Swaps in a Two-Helix Binder for a Gemmata Carboxypeptidase Regulatory-Like Domain-Containing Protein

The target is a carboxypeptidase regulatory-like domain-containing protein from Gemmata, with this sequence: MGHRFSGPLRRALGLLLLASLGPLASGCGGGDAVEVKKVTGRVTYKGEPLGGALVMFKPKGGSRVASGTTNPDGSFELVTSGATRNGAMPGDYDVLISKVVEVDAKGNVVEPAKQEYSPTARQERTKQKSVIPEKYNNPKAPLLSATVTDKGNTFTFELTD
The binder at the outset, a minibinder of 63 residues, reads: SEYKRHKQEFIKMMAEMAKKLIDRVKEEKKTGGPLAGVSLDQLYYALIKFMQRQLPAFDRAMQ

A model of the two together, with the target as the first chain:
């Protein structure tokens, strides 16, 4: 019956399970805790708060990726994988910002589906469109940067066309 | 606040998956493995787009 479980696939699944359980086993306060500093900020586009955007702090060096989403007032707070507190590791980052919305065939924005709504037309006629210029999420030519230090990590990003 | 906490946890989960993939690619660039030819810039681009696309789906699932 060994042929029912191909060796490479079974080992890959086993390694994934062990990898996913490893952070939980280390989460009881071991020396592997990732130290972060609180990072907050605000994003505007053409002078208006940009809500619902994804903000990614892409490390330039040995840091980890930090990410967050903006609230309707444009404010955000970052989180980092492996950290027990919200924040980002100290270091230099390129900052990438992305926001997409769904649009119908005429280009009108379709409201996100909510409970009890029937969004069937959305699946057949909607496309995703970037709300801000794509230059703000281009990692090969980043326009925005930030340096996370011991304190005072509050950043404002004013996006334009 | 329960919605905000769950959303932050979802973003953190996606960031963990992204970190594992980035680390795998970086390691294979050192060792010459199958992923050594993957552009890190293109990988970051794909990851930010992927993560942004999951936010509406998360919002619907929190119904």
């Amino acid at each position: 019956m060994g042929h029912r479980f191909s060796g490479p696939l079974r080992r890959a699944l086993g390694l994934l399970l062990l990898a996913s359980l490893g952070p939980l086993a280390s989460g009881c306060g071991g020396g592997d805790a990732v130290e972060v500093k609180k990072v907050t900020g605000r994003v505007t586009y053409k002078g208006e708060p940009l809500g619902g955007a994804l903000v990614m702090f892409k490390p330039k060096g040995g840091s980890r990726v930090a990410s967050g989403t903006t609230n309707p007032d444009g404010s955000f707070e970052l989180v980092t994988s492996g950290a027990t507190r919200n924040g980002a590791m100290p270091g230099d980052y390129d900052v990438l910002i992305s926001k997409v919305v769904e649009v119908d065939a005429k280009g009108n924005v379709v409201e996100p589906a909510k409970q009890e709504y029937s969004p069937t037309a959305r699946q057949e006629r909607t496309k995703q469109k970037s709300v801000i210029p794509e230059k703000y999420n281009n990692p090969k030519a980043p326009l925005l940067s930030a340096t996370v230090t011991d304190k005072g990590n509050t950043f404002t990003f004013e996006l334009t066309d | 606040s329960e919605y905000k906490r769950h959303k932050q946890e979802f973003i953190k989960m996606m960031a963990e998956m992204a970190k594992k993939l980035i680390d795998r690619v970086k390691e294979e660039k050192k060792t010459g493995g199958p992923l050594a030819g993957v552009s890190l810039d293109q990988l970051y681009y794909a990851l930010i787009k992927f993560m942004q696309r999951q936010l509406p789906a998360f919002d619907r699932a929190m119904q």
Nothing here has been measured in a laboratory: the structures are computed, and each swap is judged by how favorably a structure prediction model rates the resulting interface.

What happens at position 41, in the binder's second helix, if aspartate gives way to the longer acid glutamate, D41E? The swap is predicted to diminish binding, so the incumbent stays as it is. In the incumbent, Asp41 forms a salt bridge with the target's Lys58 and rests against the target's Pro139 and Lys140. The model gives no reliable placement for Glu41. Since the charge is unchanged, the extra length is the likelier problem, perhaps because this spot suits a short acid.

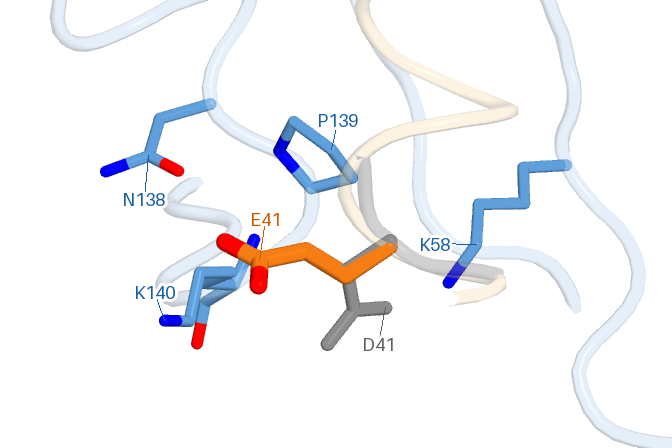
Close-up of D41E, with the old side chain in gray, the new one in orange and the target's Lys58, Asn138, Pro139 and Lys140 in blue; the variant is laid onto the earlier design's pose. Each close-up shows one of several predicted models, with close polar atoms joined by dashes; the discussion ignores those that don't recur across predictions.

Now take Tyr44, one turn further along the same helix: what does it cost, or gain, to remove only the hydroxyl, Y44F? By the model, the variant is far less likely to bind, and the incumbent is kept. Tyr44 lies against the target's Lys58, Val65 and Pro139. Phenylalanine keeps the aromatic ring, yet its position cannot be read with confidence. The hydroxyl appears to matter, but the incumbent shows no hydrogen bond from it to the target, so the contacts do not say why.

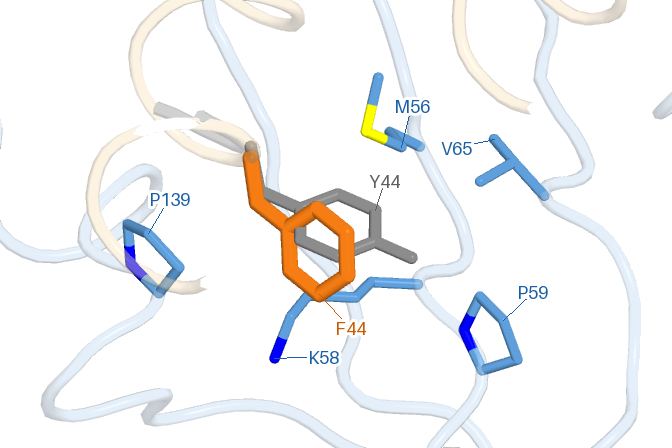
Close-up of Y44F beside the target's Met56, Lys58, Pro59, Val65 and Pro139, with the variant laid onto the earlier design's pose.

Suppose three swaps go in together: K4R and K12E in the first helix, and Q63E in the loop at the chain's end. Does the set help? It is predicted to diminish binding, and the incumbent stands. Lys12 has the most to lose, as it packs against the target's Val79 and hydrogen-bonds to the backbone of the target's Ala83. Lys4 and Gln63 make only marginal contact, near the target's Asn71 and Ala113. None of the three new side chains is placed dependably. Reversing the charge at position 12 may be what hurts, but with three swaps made at once, that is only a suspicion.

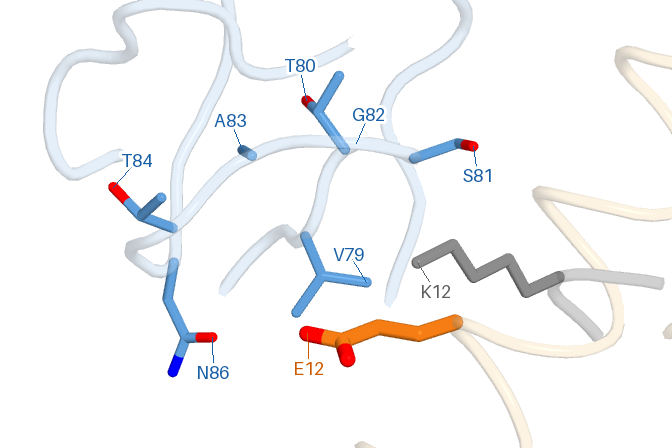
Close-up of K12E with the target's Val79, Thr80, Ser81, Gly82, Ala83, Thr84 and Asn86.

Near the end of the second helix is Leu55. What if this greasy side chain becomes an acid, L55E? The model expects much weaker binding, and the incumbent remains. Leu55 packs against the target's Thr69, and no trustworthy contact replaces that one. The likely reason is polarity: a charged group is poorly suited to a place where a hydrophobic side chain had been resting.

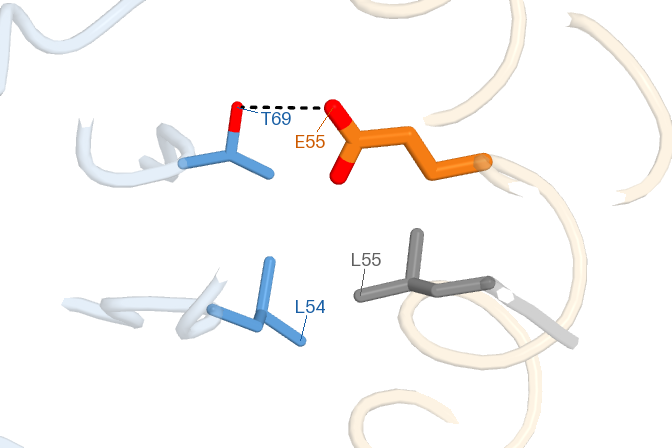
Close-up of L55E with the target's Leu54 and Thr69.

Back at position 44, could an acid do the job of the tyrosine, Y44E? This variant is less likely to bind, by the model, so Tyr44 stays in the incumbent. The target's Lys58 is close by and might be thought to welcome a negative charge. But glutamate has no ring to lay against the target's Val65 and Pro139, which may outweigh any attraction, and its predicted position is uncertain. The ring cannot be the whole story, since phenylalanine has one and falls further.

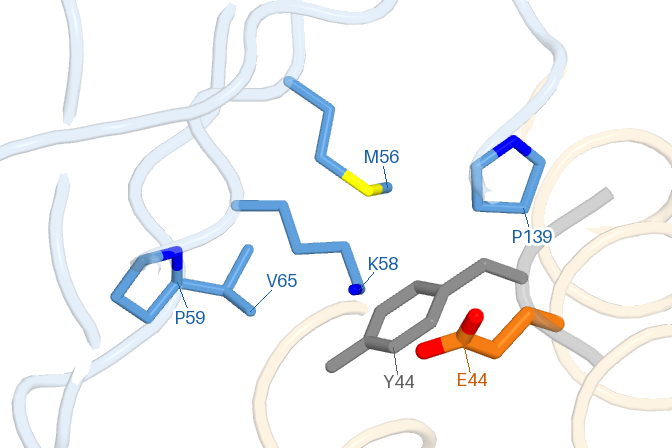
Close-up of Y44E with the target's Met56, Lys58, Pro59, Val65 and Pro139.

And if Asp41 loses its charge altogether and gains a large aromatic ring, D41Y? Binding is predicted to drop sharply, and the incumbent is unchanged. Tyrosine cannot form the salt bridge that Asp41 makes with the target's Lys58, and no confident contact appears in its place. The loss of charge, the added bulk, or both could be responsible. Glutamate, which keeps the charge, is also disfavored here, though by less.

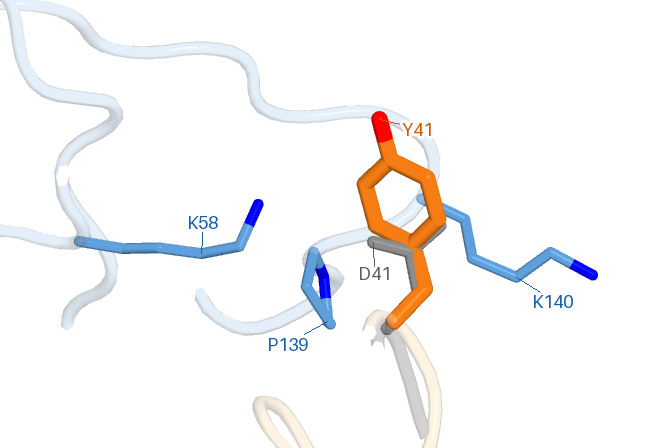
Close-up of D41Y beside the target's Lys58, Pro139 and Lys140, with the variant laid onto the earlier design's pose.

What about Arg5, near the start of the first helix, exchanged for the other common basic residue, R5K? Predicted binding hardly moves, and the incumbent keeps its arginine. Neither side chain has a steady contact with the target, and the positive charge is preserved, so there is little here for the swap to disturb.

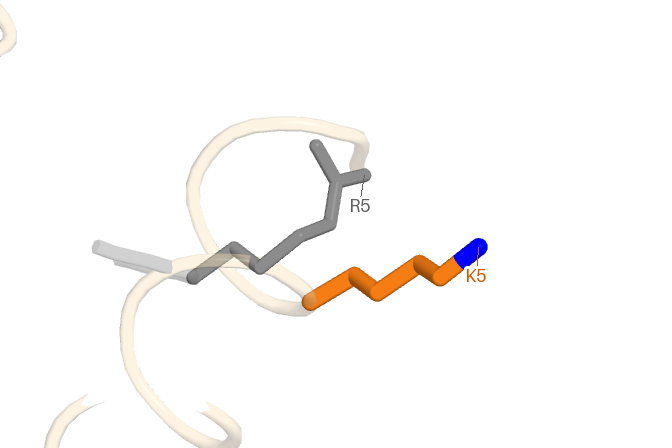
Close-up of R5K, where no target residue is close enough to be drawn.

Can position 44 take a long, positively charged side chain instead, Y44R? The model predicts a large loss of binding, and the incumbent holds. Arginine would bring a positive charge towards the target's Lys58, which is itself positive, and it gives up the aromatic ring as well. Repulsion is a reasonable inference, though the arginine's own position is not predicted with any certainty.

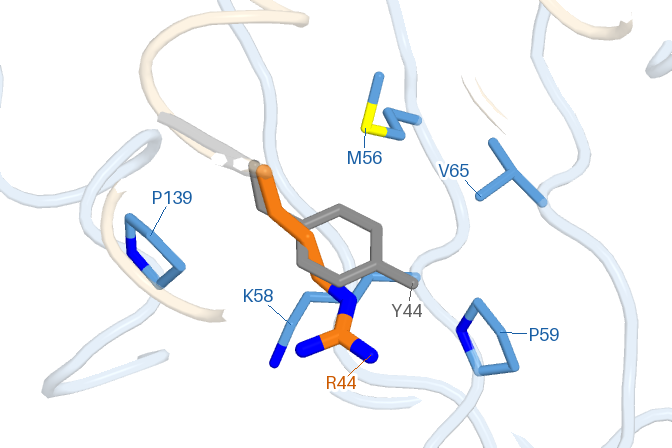
Close-up of Y44R beside the target's Met56, Lys58, Pro59, Val65 and Pro139, with the variant laid onto the earlier design's pose.

Gln8 lies in the first helix, in light contact with the target's Glu77, Val79 and Asn86. What follows if it becomes an acid, Q8E? The swap is predicted to boost binding, and the design carrying Glu8 becomes the incumbent. Glu8 now packs on the target's Val79 and hydrogen-bonds to its Asn86, though it also sits near the like-charged Glu77. Further along the helix, Asp23 gains a hydrogen bond to the target's Ser63 and Lys26 one to the backbone of Gly62, while Ile11 loses its contact with Thr69. The firmer hold on Asn86 may outweigh the repulsion from Glu77, but the contacts do not settle it.

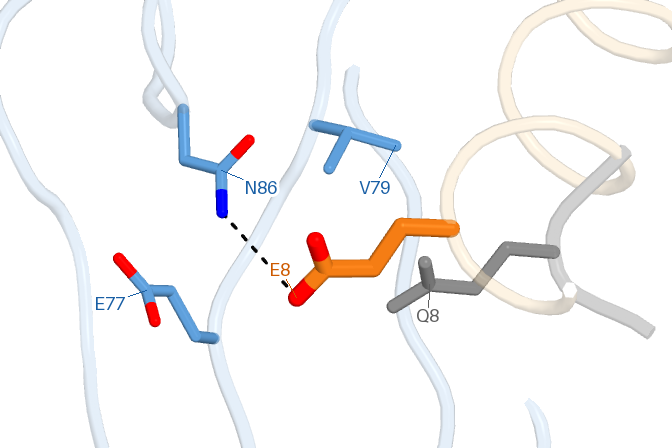
Close-up of Q8E with the target's Glu77, Val79 and Asn86.

One residue earlier is Lys7, which packs against the target's Thr69. What does a proline do there, K7P? The variant is far less likely to bind, by the model, and the incumbent, with Glu8, carries on. Proline lacks the backbone NH that a helix uses for its own hydrogen bonds, so it probably disturbs the helix itself as well as removing the lysine side chain. Its contacts cannot be read reliably.

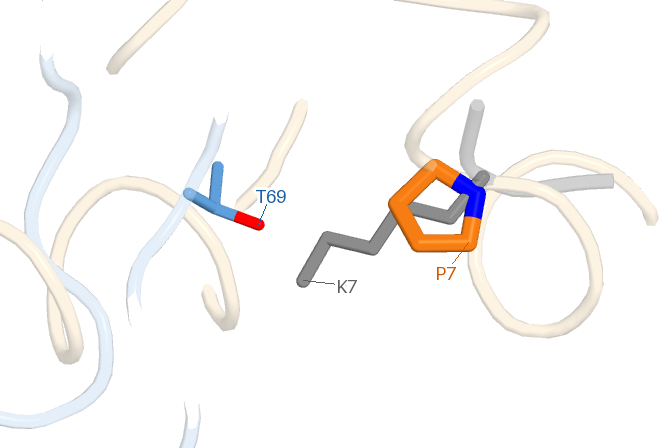
Close-up of K7P beside the target's Thr69, with the variant laid onto the earlier design's pose.

Would a residue that fits into a helix more easily fare better at the same place, K7I? Binding is again predicted to fall by a large margin, and Lys7 is retained. Isoleucine makes only slight contact with the target's Thr69, where lysine had packed against it. A disturbed helix is therefore unlikely to be the only concern at position 7. The long, polar lysine seems to be valued for itself, perhaps because it suits the polar threonine.

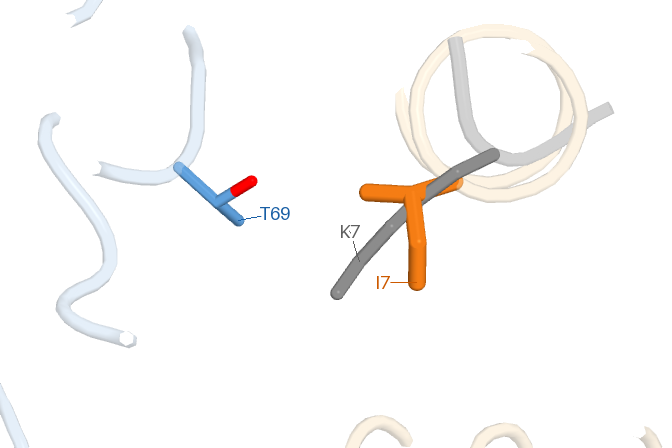
Close-up of K7I with the target's Thr69.

Ala15, in the middle of the first helix, only grazes the target's Val65 and Ser81. What if it grows into a longer, polar side chain, A15Q? The model foresees a large gain in binding, and the incumbent now carries both Glu8 and Gln15. Gln15 packs on the target's Val65 and Thr80, and hydrogen-bonds to Ser67 and to the backbones of Val79 and Ser81. Lys12 also picks up packing on Thr80 and Ser81, while Ile11 lets go of Ser67 and Gly68, and Glu16 of Ser81. The likely reason is that glutamine has the reach and the polarity to engage a surface alanine is too small to use.

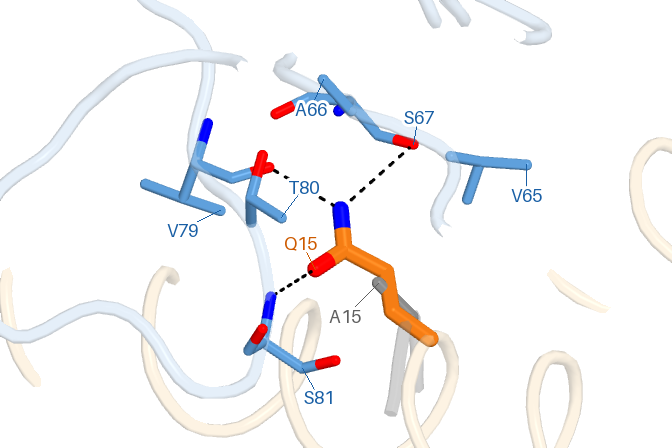
Close-up of A15Q with the target's Val65, Ala66, Ser67, Val79, Thr80 and Ser81.

Further down the helix, Lys26 hydrogen-bonds to the backbone of the target's Gly62. Does arginine serve better or worse, K26R? Predicted binding stays about level, so the swap is not carried forward. Arg26 makes the same hydrogen bond to Gly62, and the binder's Arg53 gains some packing on the target's Gln128. Two basic side chains doing the same work would be expected to score alike.

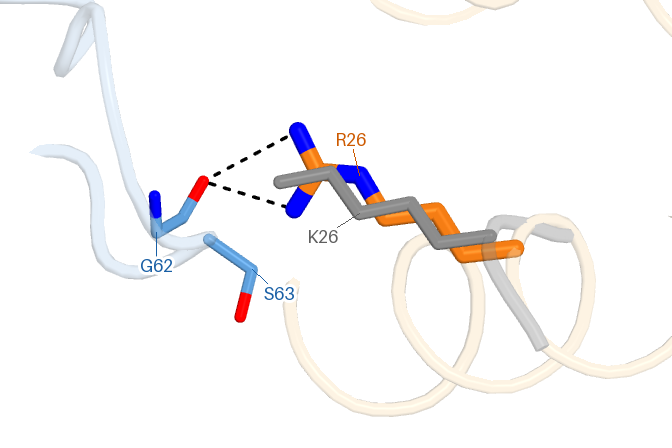
Close-up of K26R with the target's Gly62 and Ser63.

Now let K26R return with two companions, M17A in the first helix and P56M in the second. What does the trio do? Together they are predicted to boost binding, and all three enter the incumbent. Position 17 has no steady target contact before or after, and Arg26 keeps its hydrogen bond to the backbone of Gly62. Pro56 had touched nothing steadily, whereas Met56 packs on the target's Val100, Val101 and Glu102. Nearby, Arg60 gains a salt bridge with Glu102, and Arg53 packs on Gln128. The new contacts point to Met56, whose flexible hydrophobic side chain suits the two valines, but no variant tests it alone.

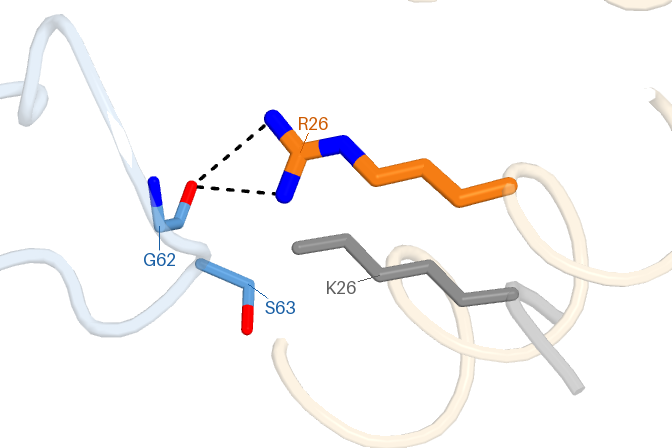
Close-up of K26R, one of the three swaps in this step, with the target's Gly62 and Ser63.

In this incumbent, does Lys12 need its charge, or will a neutral polar side chain do, K12Q? The model sees no real difference, and Lys12 stays. Gln12 packs on the same target residues, Val79, Thr80 and Ser81, and exchanges a hydrogen bond to the backbone of Ala83 for one to the backbone of Thr80. With packing and a hydrogen bond both kept, the positive charge seems dispensable.

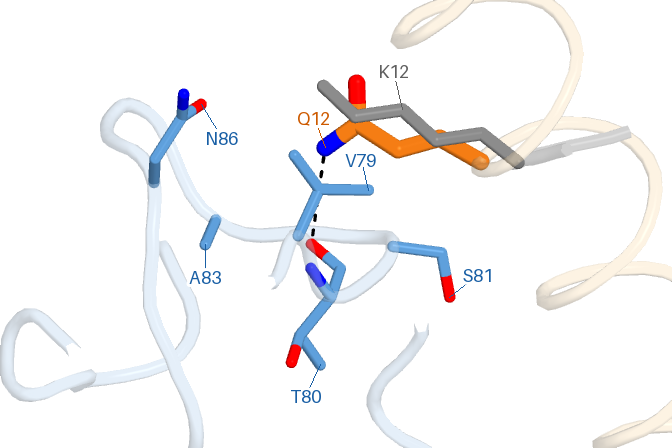
Close-up of K12Q with the target's Val79, Thr80, Ser81, Ala83 and Asn86.

Near the very start of the chain, what if Tyr3 becomes a lysine, Y3K? Binding is predicted to be much the same, and the incumbent keeps its tyrosine. The swap changes size, charge and aromaticity all at once, but neither side chain holds a steady contact with the target, so the chemistry has little to act on.

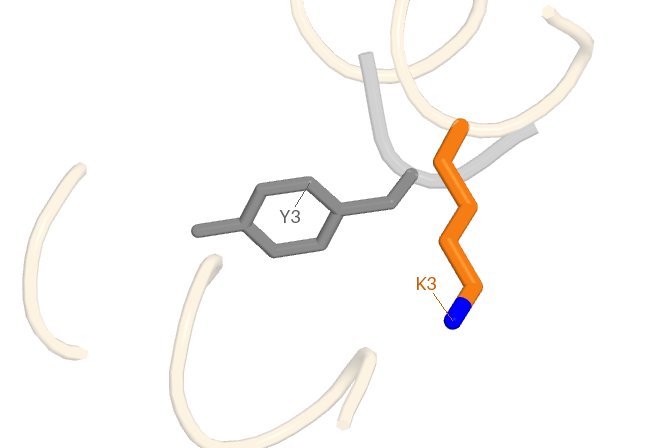
Close-up of Y3K, where no target residue is close enough to be drawn.

Tyr45 is the neighbor of the sensitive Tyr44. Does it need its hydroxyl, Y45F? Apparently not: the variant is rated about as likely to bind as the incumbent, which is left alone. Phe45 packs on the target's Pro139 just as Tyr45 does, which suggests the ring does most of the work. Elsewhere, Lys49 loses its salt bridge with the target's Glu134, while Leu47 and Phe50 gain packing on the target's Leu16 and Ser20.

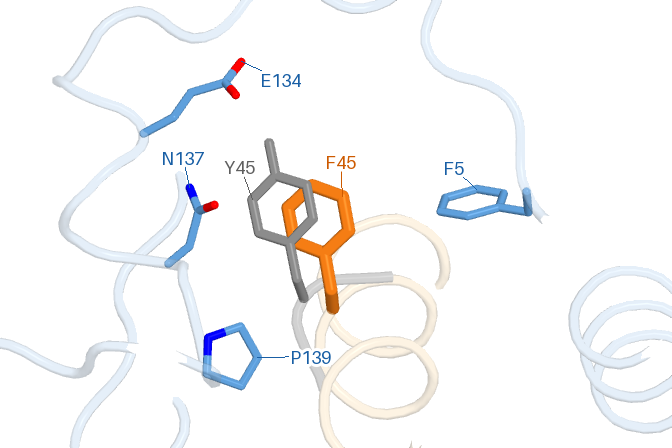
Close-up of Y45F with the target's Phe5, Glu134, Asn137 and Pro139.

And at the chain's final residue, what does a negative charge do by itself, Q63E? It leaves predicted binding essentially where it was, and the incumbent keeps Gln63. Neither side chain has a steady target contact, so a neutral result is no surprise.

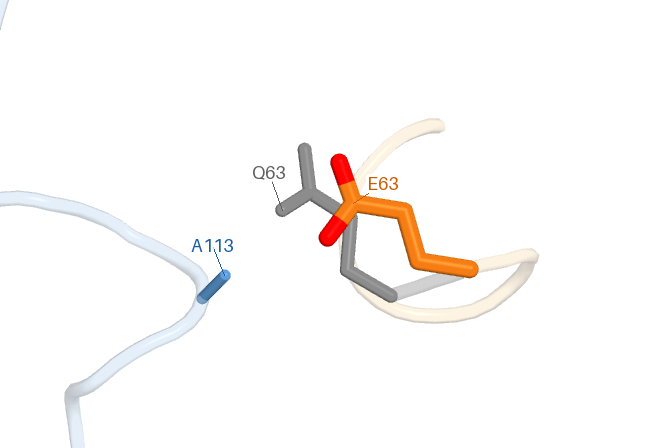
Close-up of Q63E with the target's Ala113.

The best design overall is thus the one that combines Q8E, A15Q, M17A, K26R and P56M, and it is predicted to bind far better than the starting design. Its sequence is: SEYKRHKEEFIKMMQEAAKKLIDRVREEKKTGGPLAGVSLDQLYYALIKFMQRQLMAFDRAMQ

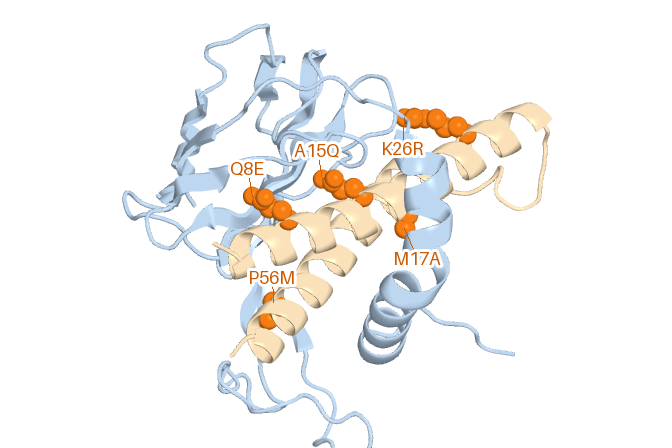
The whole final complex, with the target in pale blue, the binder in pale orange and the side chains that differ from the start shown as orange spheres.

What, then, does this target want from a binder? The predictions favor a first helix that meets the target's polar loops and strand edges with long, polar side chains. Glutamine at 15 is the clearest case, reaching Ser67 and the backbones of Val79 and Ser81. Glutamate at 8 is favored over glutamine, despite the target's Glu77 nearby. Lysine belongs at 7, by Thr69, where both proline and isoleucine are heavily disfavored. Position 12 accepts lysine or glutamine; glutamate is doubtful there, having been tried only as part of a losing set. Position 26 accepts lysine or arginine, either of which can reach the backbone of Gly62.

The second helix asks for more exact shapes. Tyrosine is favored at 44, beside the target's Lys58, Val65 and Pro139, and phenylalanine, glutamate and arginine all do worse there. Position 45 needs only an aromatic ring against Pro139. Aspartate is preferred at 41 over both glutamate and tyrosine, and an acid at 55 is best avoided. Methionine at 56 looks useful against Val100 and Val101, though it arrived with two other swaps. Ile48 and Gln52 also sit on the strands here, around Leu54, Met56 and Ser98, but no step tests them.

Swaps at 3, 5 and 63, which lack steady contacts, change little. The predictions therefore favor spending effort where a side chain can reach the target, matching its length and polarity to what it meets, and leaving Tyr44, Asp41 and Lys7 alone.